Researcher: The target is a bacterial phage ABA sandwich domain-containing protein: MISPVLPIVSESMAESLKKLGFSDMTPFCYRDGVLTEFKEDLLLAPSLQEVQAWIGRRKRLDVLVYREVFFNEVGKFYAVIINRKDGMMRETAKCPTYNLALETGLKVAINFLGKKKRRRKR

The starting binder is a nanobody, with both chains numbered sequentially: QVQLVESGGGSVQAGGSLRLSCAASGYIGNFFLVGWFRQAPGKEREGVAALRTRLGNQYYADSVKGRFTVSLDNAKNTVYLQMNSLKPEDTALYYCAAFKLPGSVLDRPERYDYWGQGTQVTVSA

This is the structural model for those sequences.
Amino acid sequence: MISPVLPIVSESMAESLKKLGFSDMTPFCYRDGVLTEFKEDLLLAPSLQEVQAWIGRRKRLDVLVYREVFFNEVGKFYAVIINRKDGMMRETAKCPTYNLALETGLKVAINFLGKKKRRRKR
Amino acid sequence: QVQLVESGGGSVQAGGSLRLSCAASGYIGNFFLVGWFRQAPGKEREGVAALRTRLGNQYYADSVKGRFTVSLDNAKNTVYLQMNSLKPEDTALYYCAAFKLPGSVLDRPERYDYWGQGTQVTVSA
């Protein structure tokens, strides 16, 4: 039984990351849509945190999560995506949890990179 | 040089309504947040309402919830504060303010980089 401590990307997100060149070692993989422990030649299944680090390091996109504090009330979370190449910023809708905000922000970043890669045919 | 200019202040009897405007000289969508503050005589400046310019989220102090509404008209590059059911306690100098960079704490005046000159609202009993 697989019970990861950190939230793992969906198989769809893992496939998108593979197309973008993600190859860092991960403790988990997908086999036919099922999450399993690492094995060579399976689809790598990083945690959200591993993707965040990789995107920042390799793609120069910072995905940051903030928790709102407003009128002394602690609010929901949101993510900001900063493109370090040109300073452009995107923000997500509010999310009830840190991990949902991070996942949402990473989806925005991955989608942006997928559009750029498709245009360049790389 | 972005400037913020408030208008729409005035005198009104309790129970009345006023609509304040905050016009920006630059594209208002470049701000992360636009907020309304007020300062009554002898009191500290306090947050009233705020608006995420790109996402549209609205934030209100408890004292004005249900009575005040913040909104954005992108075509006019203007944020509005609709004030209904006004009370004498709402009498204050009202400021519009903004900042560009995201952050966690959104209601402290020290967070805001750009300020208008203020517009007076006076509510008589």

Modeller: All structures and outcomes here are model predictions, untested by experiment.

Researcher: How does the mutant with A to W at position 50 and N to D at position 57 bind, compared with the start?

Modeller: It is predicted to bind far more tightly and becomes the incumbent. Both sites lie in CDR2. A50 only grazes the target's F70, whereas the broad W50 ring rests against F70 and F71. N57 lies against the target's K94, and D57 makes that a salt bridge. Either change could explain the gain. The binder's R52 also trades its salt bridge with the target's E91 for a hydrogen bond to the T92 backbone.

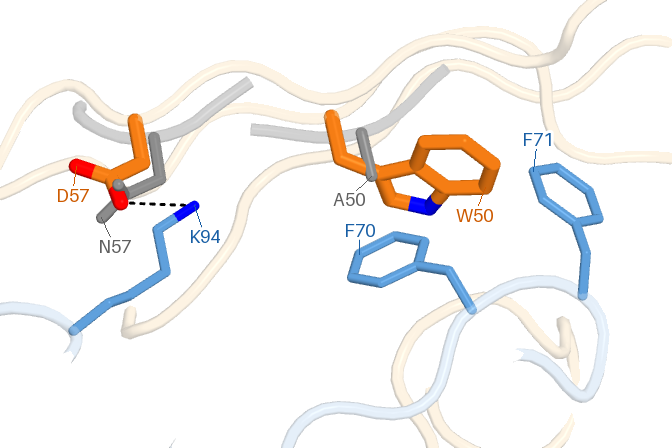
Positions 50 (A to W) and 57 (N to D) with F70, F71 and K94, showing old side chains in gray, new ones in orange and target residues in blue. These views use one predicted model apiece and draw its polar contacts as dashes; the text counts only contacts that most of the models share.

Researcher: Do F to H at position 32, R to E at position 54 and G to I at position 103 help or harm?

Modeller: They harm predicted binding, so the incumbent stays. In CDR1, F32 lies against the target's Y78 and E91, while the more polar H32 meets M89 instead. In CDR2, E54 pairs with the target's R90, but brings negative charge beside E91, formerly R54's salt bridge partner. In CDR3, I103 keeps the backbone hydrogen bond to the target's Y78, though neighbouring P102 loses that ring. Poorer coverage of Y78 may contribute.

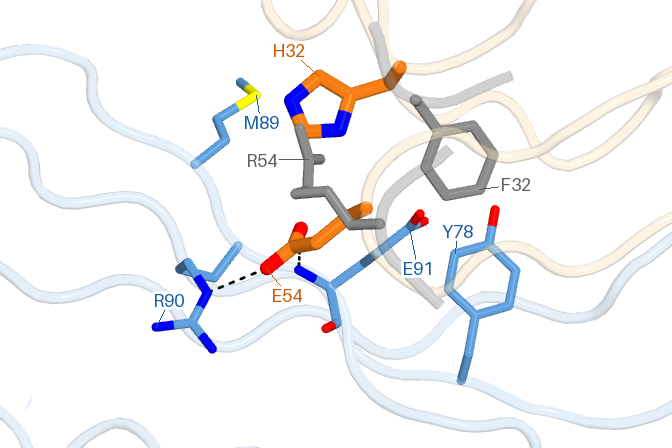
Positions 54 (R to E) and 32 (F to H) with target Y78, M89, R90 and E91.

Researcher: Is L to Y at position 55, with F to R at position 99 and R to E at position 111, an improvement?

Modeller: Yes, a predicted improvement, and all are carried forward. In CDR2, L55 touches the target's T92. Y55 spreads across E91, T92 and A93 and hydrogen-bonds to the E91 backbone. That may help, but indirect effects from CDR3 positions 99 and 111 remain possible, although neither has a lasting target contact before or after.

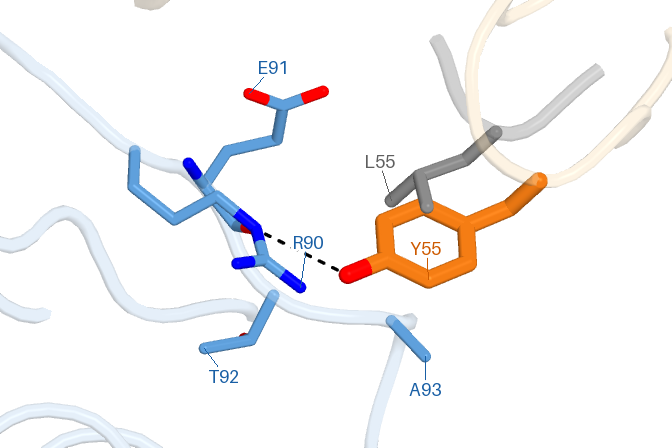
Position 55 (L to Y) with target R90, E91, T92 and A93.

Researcher: How does N to D at position 30 with D to M at position 107 compare?

Modeller: Binding is computed to be weaker, and the incumbent stands. Position 30, in CDR1, makes no stable contact either way. In CDR3, M107 lies against the target's F70 and F71 as D107 does, but loses the hydrogen bond to the F71 backbone. An acceptor may matter more here than extra hydrophobic surface.

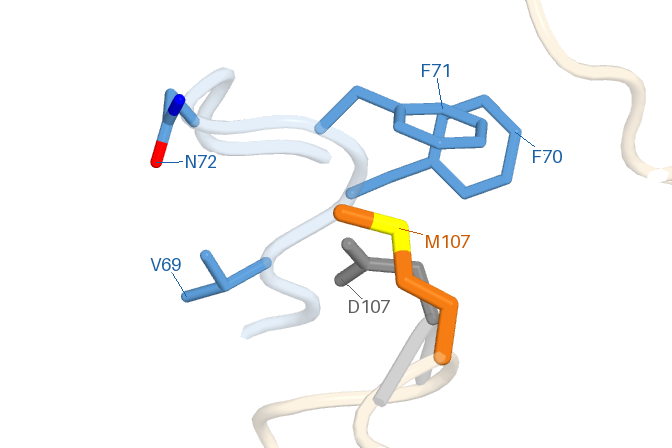
Position 107 (D to M) with target V69, F70, F71 and N72.

Researcher: Do L to Q at position 106 and D to E at position 107 help or harm?

Modeller: The prediction is harm, so neither is kept. E107 preserves D107's contacts, including that hydrogen bond. Q106 retains backbone pairing with the target's V69 and contact with F70, but no longer covers E68 as L106 does. A polar amide may suit this surface less well, though the longer acid could also carry a cost.

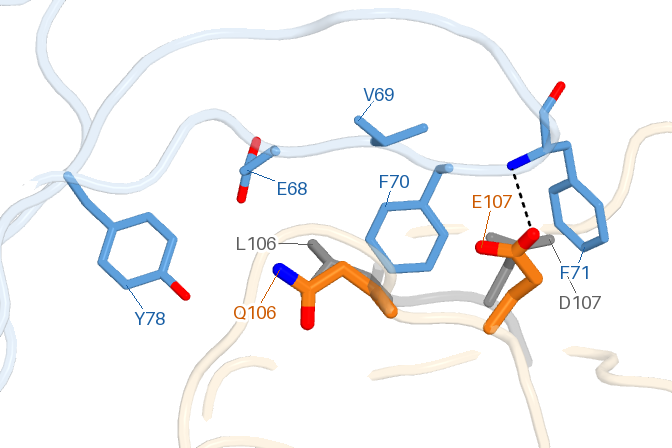
Positions 106 (L to Q) and 107 (D to E) with target E68, V69, F70, F71 and Y78.

Researcher: Is Y to E at position 55, Y to L at position 59 and L to Y at position 106 an improvement?

Modeller: No, it is a predicted step backward and is dropped. E55 loses the hydrogen bond to the target's E91 backbone and sets acid beside acid. In CDR2, L59 still touches the target's F70 but lacks Y59's hydroxyl for bonding to E68. Y106 gains a hydrogen bond to E68 while leaving F70, and the binder's D57 loses its salt bridge with K94. The cost could be shared among these changes.

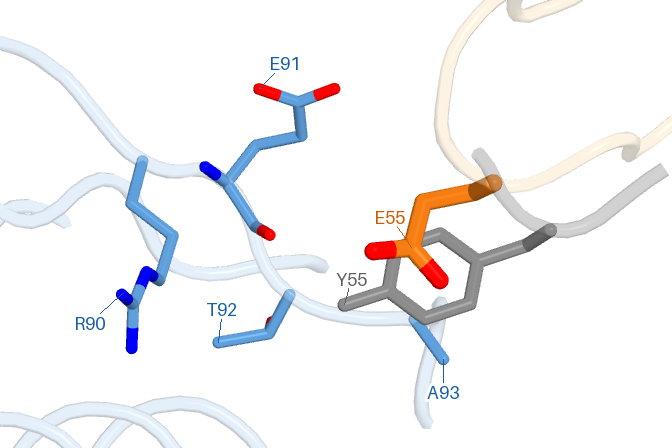
Position 55 (Y to E) with target R90, E91, T92 and A93.

Researcher: Describe binding with R to Y at position 54 and S to I at position 104.

Modeller: It is expected to be far weaker, and the incumbent remains. No reliable bound arrangement emerges, so only the old contacts offer clues. R54 pairs with the target's E91. S104, in CDR3, bonds to the R67 backbone through its hydroxyl and to V69 through its own backbone. Isoleucine lacks that hydroxyl and may crowd the target's strand.

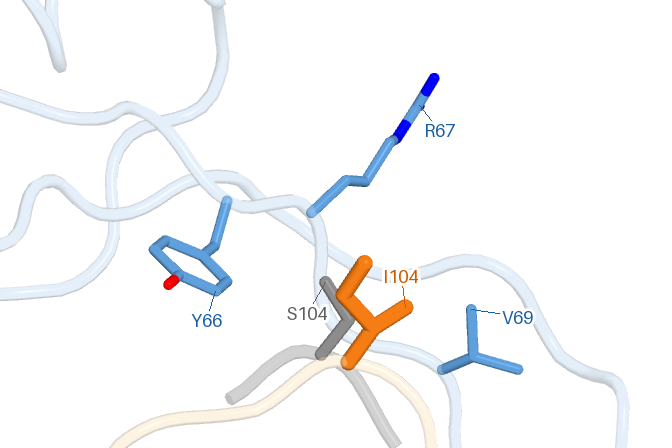
Position 104 (S to I) with target Y66, R67 and V69.

Researcher: Do R to P at position 52, G to D at position 103 and L to R at position 106 help or harm?

Modeller: They greatly harm predicted binding and are discarded. The placement is too uncertain to read new contacts. Proline cannot replace R52's salt bridge with the target's E68 and may distort CDR2. The other mutations put charges where G103 meets the target's Y78 and L106 covers E68 and F70. Any could be responsible.

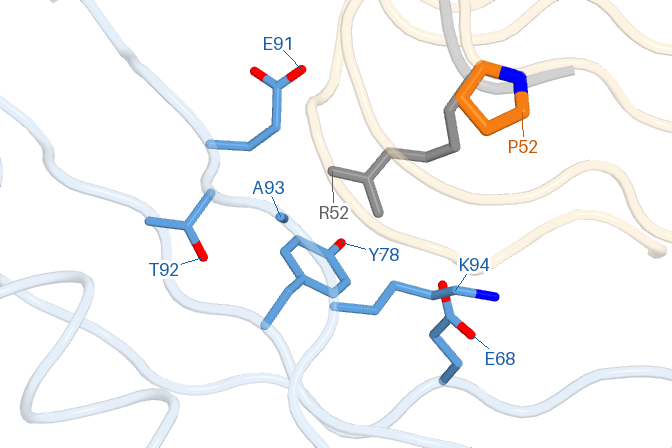
Position 52 (R to P), laid onto the earlier design's pose, with target E68, Y78, E91, T92, A93 and K94.

Researcher: Is Y to L at position 55 with V to P at position 105 an improvement?

Modeller: No, the prediction is a large step backward, leaving the incumbent in place. L55 touches only the target's E91, giving up tyrosine's hydrogen bond and wider reach. In CDR3, P105 sits closer against the target's V69 than V105 does, but neighbouring S104 loses its backbone-to-backbone bond with V69. Proline restricts the chain and may upset that pairing, although it isn't tested alone.

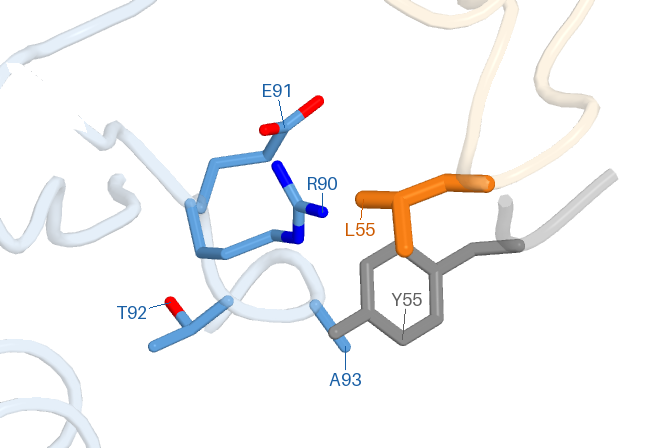
Position 55 (Y to L) with target R90, E91, T92 and A93.

Researcher: How does the mutant with F to W at position 32, R to D at position 54 and D to A at position 107 bind?

Modeller: Far more weakly, by prediction, so it is set aside. With no trustworthy complex, the reasons are conjecture. W32 may be too bulky for F32's place against the target's Y78 and E91, D54 could repel E91, and alanine cannot make D107's side-chain bond to the F71 backbone.

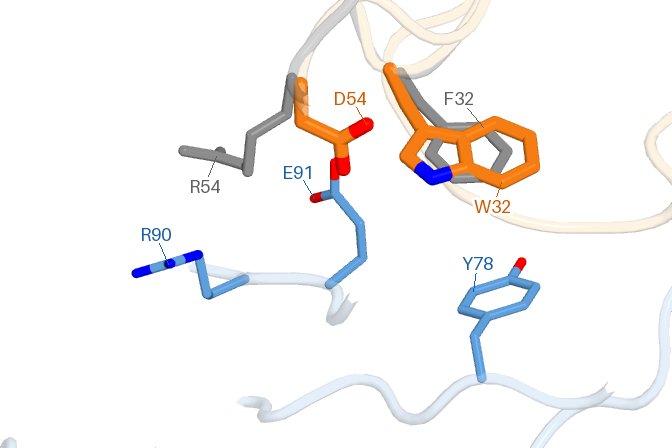
Positions 32 (F to W) and 54 (R to D), laid onto the earlier design's pose, with target Y78, R90 and E91.

Researcher: Do R to L at position 54 and L to Y at position 106 help or harm?

Modeller: Neither, really: predicted binding is about level, and the incumbent stays. L54 touches the target's E91 without a salt bridge, but also removes a positive charge near R90. Y106 keeps leucine's contacts and adds a hydrogen bond to the target's E68, while the binder's W50 loses F70. Gains and losses may cancel, and R54's salt bridge seems dispensable in this combination.

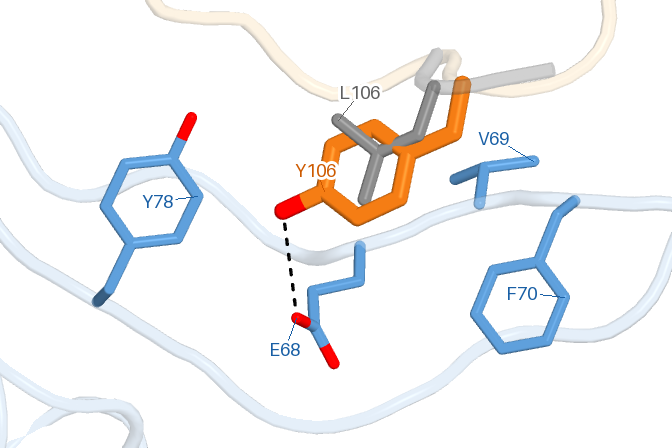
Position 106 (L to Y) with target E68, V69, F70 and Y78.

Researcher: Is L to R at position 101 with S to L at position 104 an improvement?

Modeller: No, computed binding declines and both are dropped. In CDR3, L101 nestles against the target's hydrophobic M89, which charged R101 hardly reaches. L104 touches the target's R67 and V69 and keeps the backbone pairing, but loses serine's bond to the R67 backbone. Together with the I104 mutant, this suggests a small polar residue fits here, though neither isolates the position.

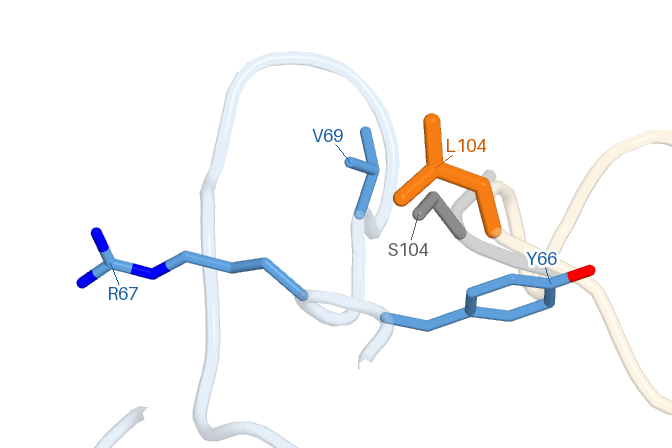
Position 104 (S to L) with target Y66, R67 and V69.

Researcher: Describe binding with R to K at position 52 and Y to L at position 55.

Modeller: It is modelled as tighter, making this the new incumbent. K52 keeps the salt bridge with the target's E68 but loses the bond to the T92 backbone, and L55 again touches only E91. The contacts don't explain the gain. Since L55 is tolerated here, P105 becomes the likelier cause of the earlier large drop.

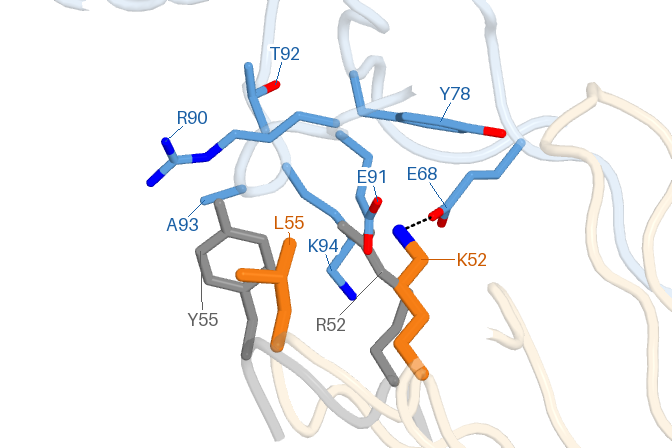
Positions 55 (Y to L) and 52 (R to K) with target E68, Y78, R90, E91, T92, A93 and K94.

Researcher: Do W to A at position 50, L to F at position 55 and D to N at position 57 help or harm?

Modeller: They harm predicted binding greatly, so the incumbent holds. F55 adds contact with the target's T92, but A50 gives up F71 and scarcely reaches F70. D57 sits near the target's like-charged E68 in the incumbent, and N57 merely brushes K94. The binder also loses its contacts from R54 to E91, L101 to M89 and P102 to Y78. Since D57 has no salt bridge to lose here, the missing tryptophan is my main suspect.

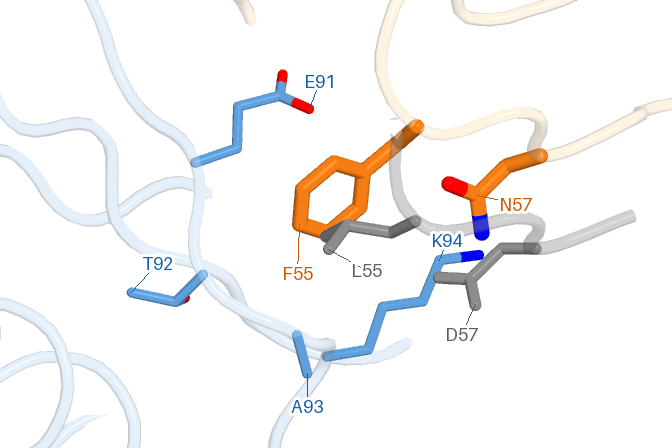
Positions 55 (L to F) and 57 (D to N) with target E91, T92, A93 and K94.

Researcher: Is F to G at position 32, K to Q at position 52 and Y to F at position 59 an improvement?

Modeller: No, it is a major predicted setback and is not kept. No dependable binding geometry emerges. The mutations remove the ring against the target's Y78 and E91, along with the charge and hydroxyl that engage E68. Their separate costs are unknown.

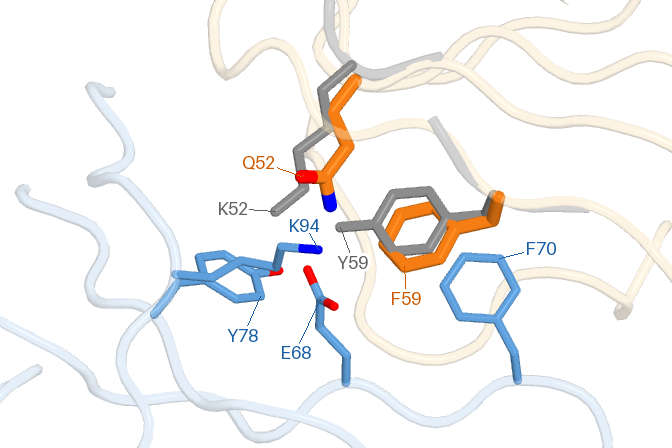
Positions 59 (Y to F) and 52 (K to Q), laid onto the earlier design's pose, with target E68, F70, Y78 and K94.

Researcher: Which design is best overall?

Modeller: The incumbent carrying W50, K52, D57, R99 and E111, with position 55 back at leucine. It has a confidently modelled interface and is predicted to bind far better than the start: QVQLVESGGGSVQAGGSLRLSCAASGYIGNFFLVGWFRQAPGKEREGVAWLKTRLGDQYYADSVKGRFTVSLDNAKNTVYLQMNSLKPEDTALYYCAARKLPGSVLDRPEEYDYWGQGTQVTVSA

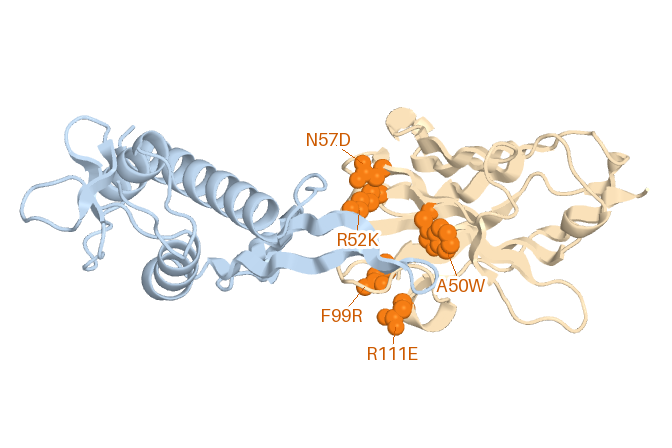
The final complex, with the target pale blue, the binder pale orange and side chains that differ from the start as orange spheres.

Researcher: What does this target want from a binder?

Modeller: Grouped mutations leave individual contributions uncertain, but the predictions favor covering its hydrophobic patches: a large aromatic at binder position 50 against F70 and F71, F32 against Y78, L101 against M89, and P102 among Y66, Y78, V80 and M89. They favor meeting the target's E68 with a positive charge at 52, here lysine, and a tyrosine hydroxyl at 59.

In CDR3, they favor backbone pairing with the target's V69, a small hydroxyl side chain at 104, leucine or possibly tyrosine at 106, and aspartate at 107 to bond with the F71 backbone. Positions 54 and 55 allow some variety, including leucine. They disfavor acids at those positions beside the target's E91, proline at 52 or 105, and bulky hydrophobic residues at 104.